Q: A tyrosine sits amid the hydrophobic side chains of one helix in this target, a STAS domain-containing protein from Christiangramia.

The target sequence is: MSLNIYENEGVFELHGKVSSYNAEQVKKYFEIMLKMKSRVIINLTLLDNMDVSGVYAFYELLLHATAEGKYLTFKGANNPSLQVAFLNSGCNLFEFNYFQLSA

The starting minibinder, 90 residues long, is: KEPDFTVNFGNLGLSKSELLERLDEAEDEIEDVLKEIKKTKKKSGKDKKYYKQFKKFYKEVKKVKKSGNKKEMQKFLIKVYFEIDEFENQ

The two are predicted to dock like this:
Amino acid sequence: MSLNIYENEGVFELHGKVSSYNAEQVKKYFEIMLKMKSRVIINLTLLDNMDVSGVYAFYELLLHATAEGKYLTFKGANNPSLQVAFLNSGCNLFEFNYFQLSA
Amino acid sequence: KEPDFTVNFGNLGLSKSELLERLDEAEDEIEDVLKEIKKTKKKSGKDKKYYKQFKKFYKEVKKVKKSGNKKEMQKFLIKVYFEIDEFENQ
Repeated sequence: MSLNIYENEGVFELHGKVSSYNAEQVKKYFEIMLKMKSRVIINLTLLDNMDVSGVYAFYELLLHATAEGKYLTFKGANNPSLQVAFLNSGCNLFEFNYFQLSA
Repeated sequence: KEPDFTVNFGNLGLSKSELLERLDEAEDEIEDVLKEIKKTKKKSGKDKKYYKQFKKFYKEVKKVKKSGNKKEMQKFLIKVYFEIDEFENQ
């Protein structure tokens, strides 16, 4: 299963799957985007699947952005394909959107 | 092994001057990589490969800055920062 990322003005729309096979490289890709821009939006609305590795990679990316004084926001809270991964990881990425905006 | 994903870049919303600033920063990092490899005297085959690669990047960054092409600047920056990260985490 491939992953496709469509980018426009710092908004990154993900299609396909984020799993242990690509999660670290996806994290590194967005770390590089955060070197170029101070605000990045990751839109997961159309993502077909994500596992625990993907959730942890995005959580680590949030920690990286915070440490660098950058802003990382997730969209797609209504995507049902993410709920099992959030349950299994014990981490809901969209709860951190609220905290990052208030910081 | 290379990640199995494709990125379709539109634009990052960066001006030409912002991209040039990022290219200046990338040029400095390329120089630092080259200096680090020289310091180790290129004792491994991997180091020799990186040296050739980053010498090429050093020439390319100057051409990309002169090109005035925002898409080429953006594409180069992403490629170089990815390769710098690969070098640092070898």

How does the binder meet that tyrosine?

A: All structures and outcomes here are computed predictions, and none comes from an experiment. Binder F5, V7 and F9 gather around the tyrosine, Y29, while the backbone of binder T6, N8 and G10 pairs with a target strand. The binder's third helix lies against target I32, M33 and M36.

Q: What does V7E+L14G do to the binder?

A: It is predicted to bind much worse, with no reliable placement on the target. V7 rests against target I5 and Y29, and L14 against target K37. Burying a charge probably costs binding, as may trimming the loop leucine, but the two effects can't be separated.

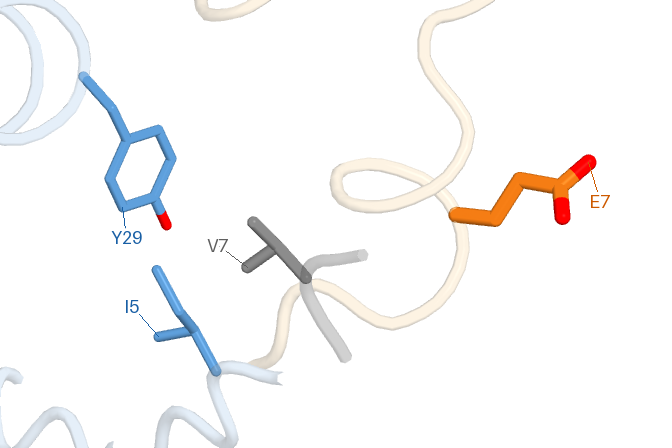
V7E overlaid on the earlier pose near target I5 and Y29, with the old side chain gray, the new one orange and target residues blue. These views use one predicted model apiece and draw its polar contacts as dashes; the text counts only contacts that most of the models share.

Q: And G10R+E86T?

A: Predicted binding is about the same, so the start remains the running best. The arginine keeps glycine's backbone hydrogen bonds to target E7 and also touches target N8. Neither side chain at binder position 86 makes lasting contact.

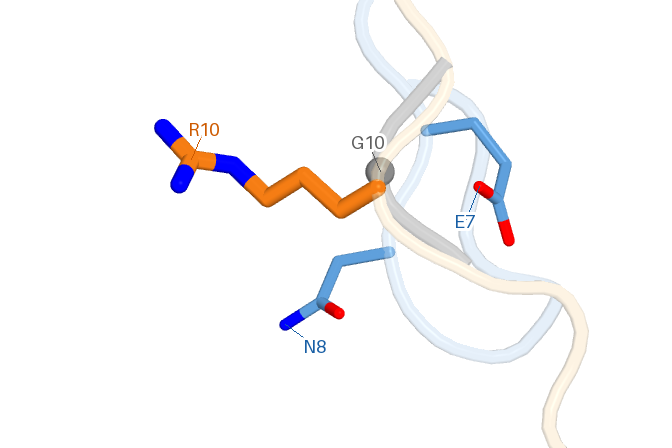
G10R beside target E7 and N8.

Q: How does L12A+F82R fare?

A: A much weaker binder is expected, and its pose is uncertain. Loop residue L12 nestles among target E7, M36 and K37, while F82 in the third helix covers target I32. Shrinking one and charging the other plausibly strips away hydrophobic contact.

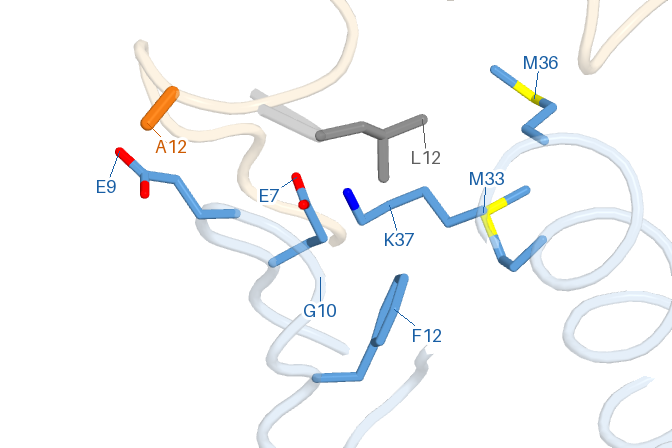
L12A overlaid on the earlier pose, near target E7, M36 and K37.

Q: What about Q74N+D85Q, both in the third helix?

A: This mutant is predicted to bind worse, without a dependable pose. Q74 only grazes the target, but D85 forms a salt bridge with target K28. Neutral glutamine cannot keep that charge pairing, which may contribute.

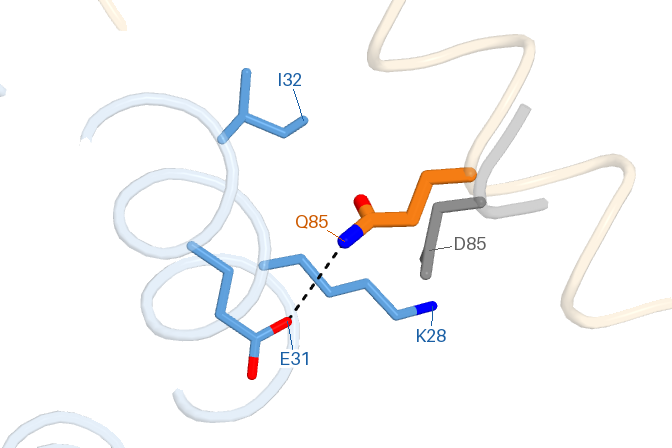
D85Q with target K28, E31 and I32.

Q: What happens with L12M+L14E?

A: Predicted binding is far worse, and no clear complex emerges. Both loop leucines lean on target K37. Although methionine is hydrophobic and glutamate could pair with lysine, together they seem a poor substitute for the leucines' fit.

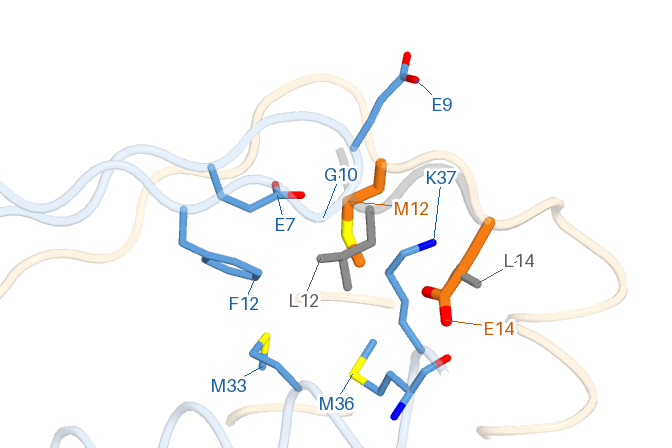
L12M+L14E overlaid on the earlier pose, near target E7, M36 and K37.

Q: And N8Y+L77M?

A: It is expected to bind about as well, and isn't kept. Y8 preserves the strand pairing and reaches target N4 as well as Y6. M77 meets target M36 as leucine does, and binder Q74 joins it there. Added contacts need not improve a design.

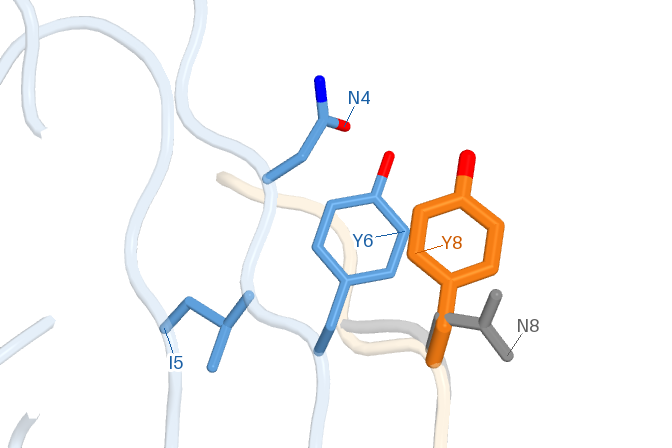
N8Y alongside target N4, I5 and Y6.

Q: What comes of F9I+D85K?

A: This mutant is predicted to bind better and becomes the running best. I9 retains the strand's contact with target Y29. K85 trades the salt bridge to target K28 for one to target E31, and touches target I32. Binder E86 takes over target K28, while binder E29 and R22 engage target K35. The rearranged charge pairs may explain the gain, though neither change is tested alone.

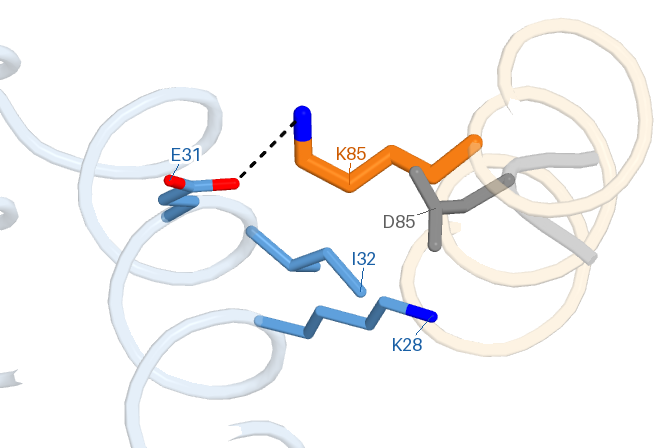
D85K with target K28, E31 and I32.

Q: On that background, what does F5K+V7H do?

A: It is expected to be a far weaker binder, with no trustworthy pose. F5 fits between the target's strand and helix, touching L3, I5, Q25, V26 and Y29, with binder V7 alongside. Charged or polar replacements probably suit this greasy patch poorly.

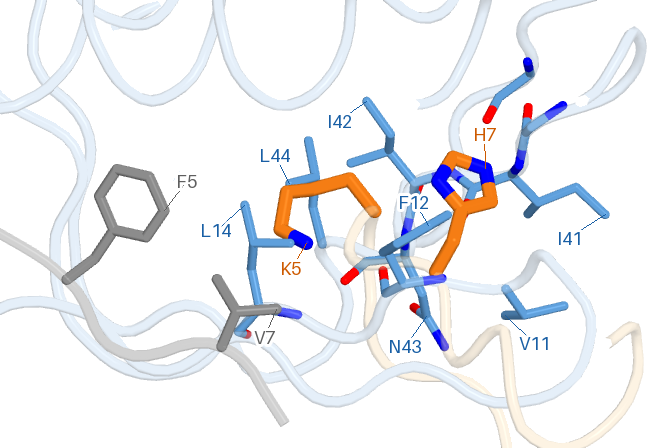
F5K+V7H overlaid on the earlier pose, with target residues including F12, V40 and I42.

Q: How about G13L+L14W?

A: Much worse binding is predicted, and the placement is unresolved. G13 only skims the target, while L14 now contacts target M36 and K37. The loop may need glycine's flexibility or lack room for the added bulk.

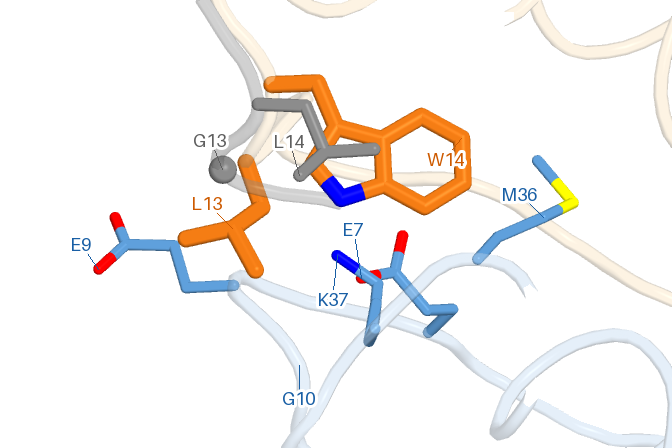
G13L+L14W near target E9, M36 and K37.

Q: And F5I+N11Y?

A: This pair is predicted to bind far worse and finds no convincing pose. Loop residue N11 makes little contact in the running best, so suspicion falls on isoleucine underfilling the space F5 occupies, though the tyrosine could also interfere.

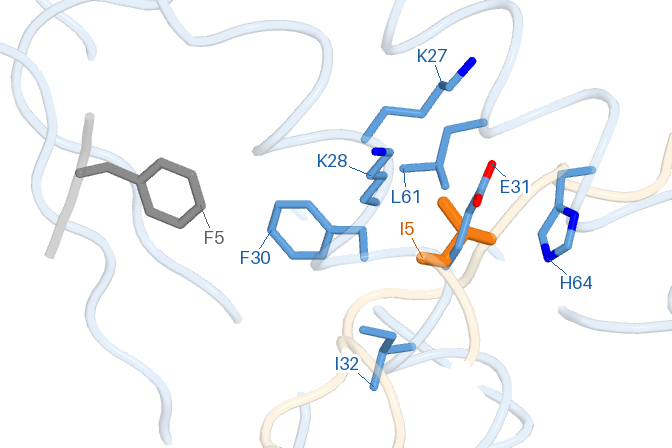
F5I overlaid on the earlier pose, with target residues including K27, F30 and E31.

Q: What does L77E+Y81F give?

A: A much weaker binder is expected, its position in doubt. Both original helix residues touch target M36, and Y81 also covers target I32 and K35. A carboxylate against methionine looks unfavorable, but losing the tyrosine hydroxyl may matter too.

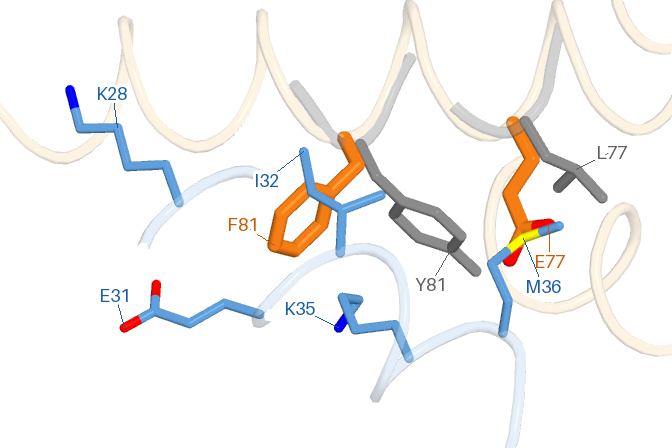
L77E+Y81F overlaid on the earlier pose, near target I32, K35 and M36.

Q: How does F5Y+R22E compare?

A: It is predicted to bind much worse, with no settled pose. Tyrosine adds a hydroxyl to F5's largely nonpolar surroundings. In the first helix, R22 hydrogen-bonds to the backbone of target K35 and M36, a donor role glutamate cannot fill. Either could be responsible.

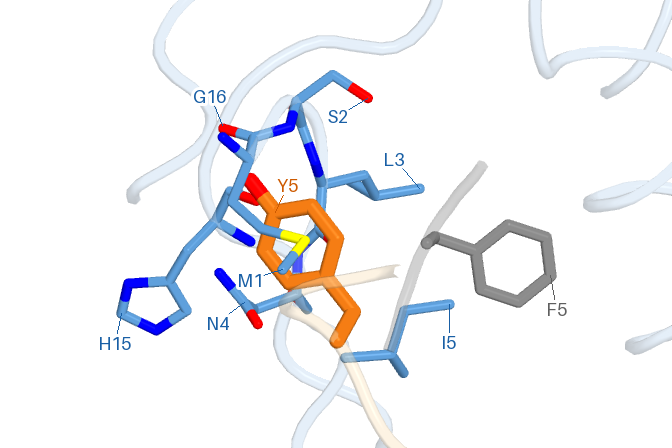
F5Y overlaid on the earlier pose, with target residues including L3, N4 and I5.

Q: What about L19W+Y81L?

A: Predicted binding is worse. W19, in the first helix, makes fuller contact with target M36, but L81 no longer reaches target K35. Binder L14 loses its contacts with target M36 and K37, and binder R22 its bond to target K35. These losses apparently outweigh the gain.

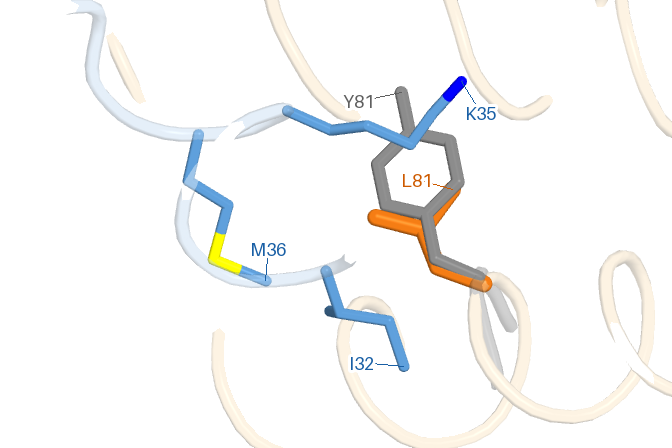
Y81L with target I32, K35 and M36.

Q: And D4N+I9H?

A: A stronger binder is expected, making this the running best. H9 stays against target Y29, adds a hydrogen bond to it and reaches target M33. Binder N4 loses aspartate's hydrogen bond with target S2 and only brushes target Y21 and N22. Histidine's polar ring is the likelier contributor, though that is an inference.

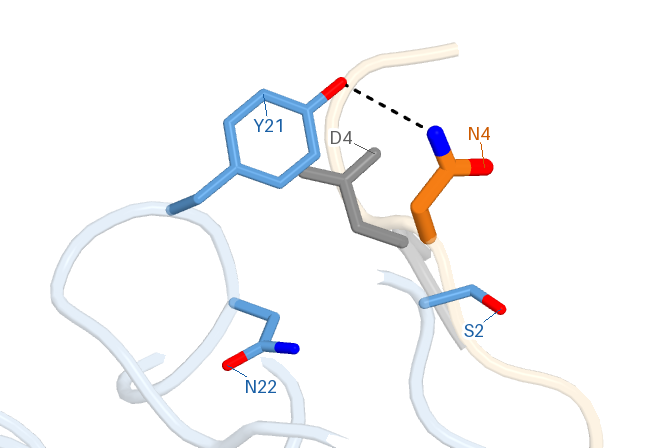
D4N near target S2, Y21 and N22.

Q: What happens with N8R+Q74M?

A: It is predicted to bind better, and both changes carry forward. R8 keeps the same strand pairing and contact with target Y6, and M74 scarcely meets target M36, so their own contacts don't explain it. Elsewhere, binder L12 gains target F12 and M33, while binder L14 and R22 release target K37 and K35, respectively.

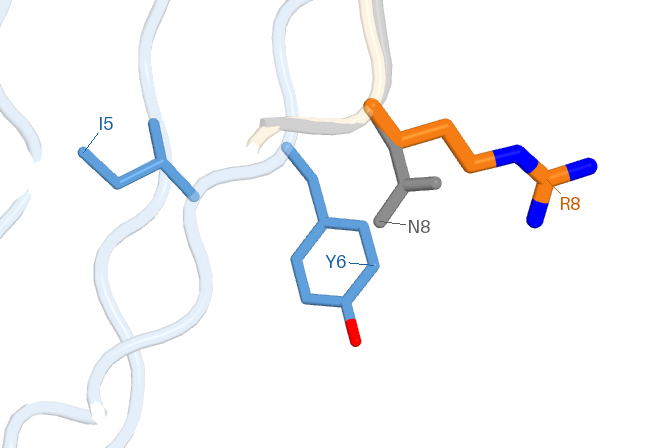
N8R alongside target I5 and Y6.

Q: How does L12P+F54L fare?

A: Far weaker binding is expected, with no credible pose. L12 now touches target E7, F12, M33, M36 and K37 and makes backbone hydrogen bonds. Proline shortens the reach, removes the backbone NH and probably distorts the loop. F54, in the second helix, has no lasting target contact, but could matter for folding.

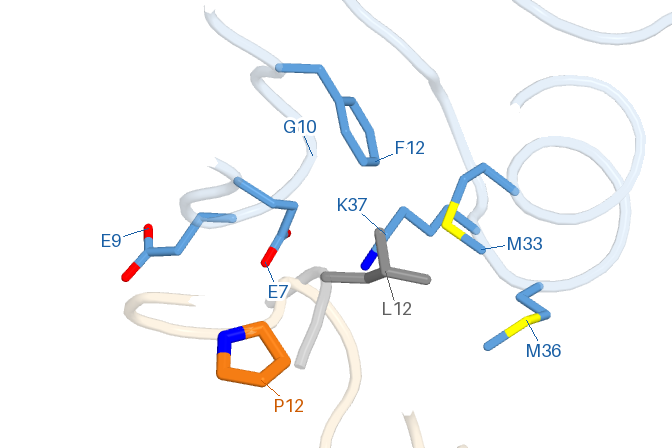
L12P among target E7, F12, M33, M36 and K37.

Q: And P3M+G10R?

A: Predicted binding is essentially unchanged, so the running best stands. Loop residue M3 reaches target Y29, R10 hydrogen-bonds to target N8, and binder N11 engages target E9. Perhaps offsetting this, binder H9 and L12 lose target M33, and binder T6 loses its bond to target N4.

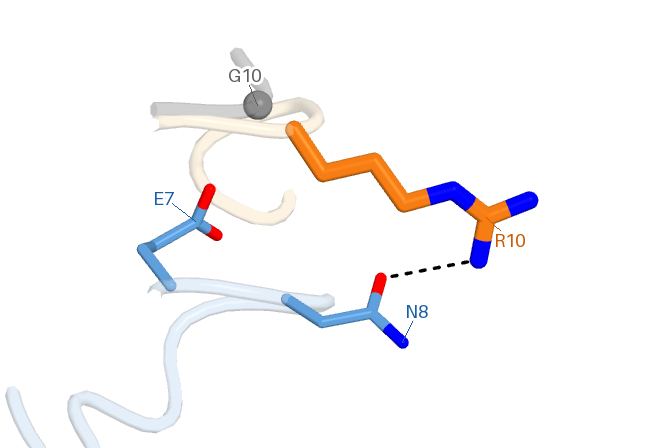
G10R with target E7 and N8.

Q: Which design is best overall?

A: The one carrying D4N+N8R+F9H+Q74M+D85K. It is predicted to bind far better than the start, with a confidently modelled interface.

Its sequence is: KEPNFTVRHGNLGLSKSELLERLDEAEDEIEDVLKEIKKTKKKSGKDKKYYKQFKKFYKEVKKVKKSGNKKEMMKFLIKVYFEIKEFENQ

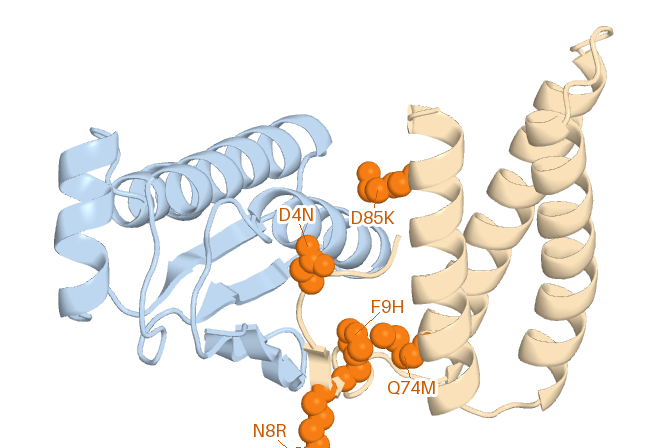
The final complex, with the target pale blue, the binder pale orange and side chains that differ from the start as orange spheres.

Q: What does this target want from a binder?

A: The predictions favor backbone pairing from binder positions 6, 8 and 10 to target L3, I5 and E7, with room for varied side chains at 8 and 10. Beside that strand, they favor hydrophobic F5, V7 and L12, and a histidine at 9 that both touches and hydrogen-bonds to target Y29. Against the target helix, they favor hydrophobic or aromatic side chains at binder 77, 78, 81 and 82, bordered by salt bridges from binder K85 to target E31 and binder E29 to target K35.

Since the changes come in pairs, single-position lessons are tentative. Still, the predictions argue against putting charges into the hydrophobic contacts, replacing F5 or Y81 even conservatively, or reshaping the binder's loop from L12 to L14.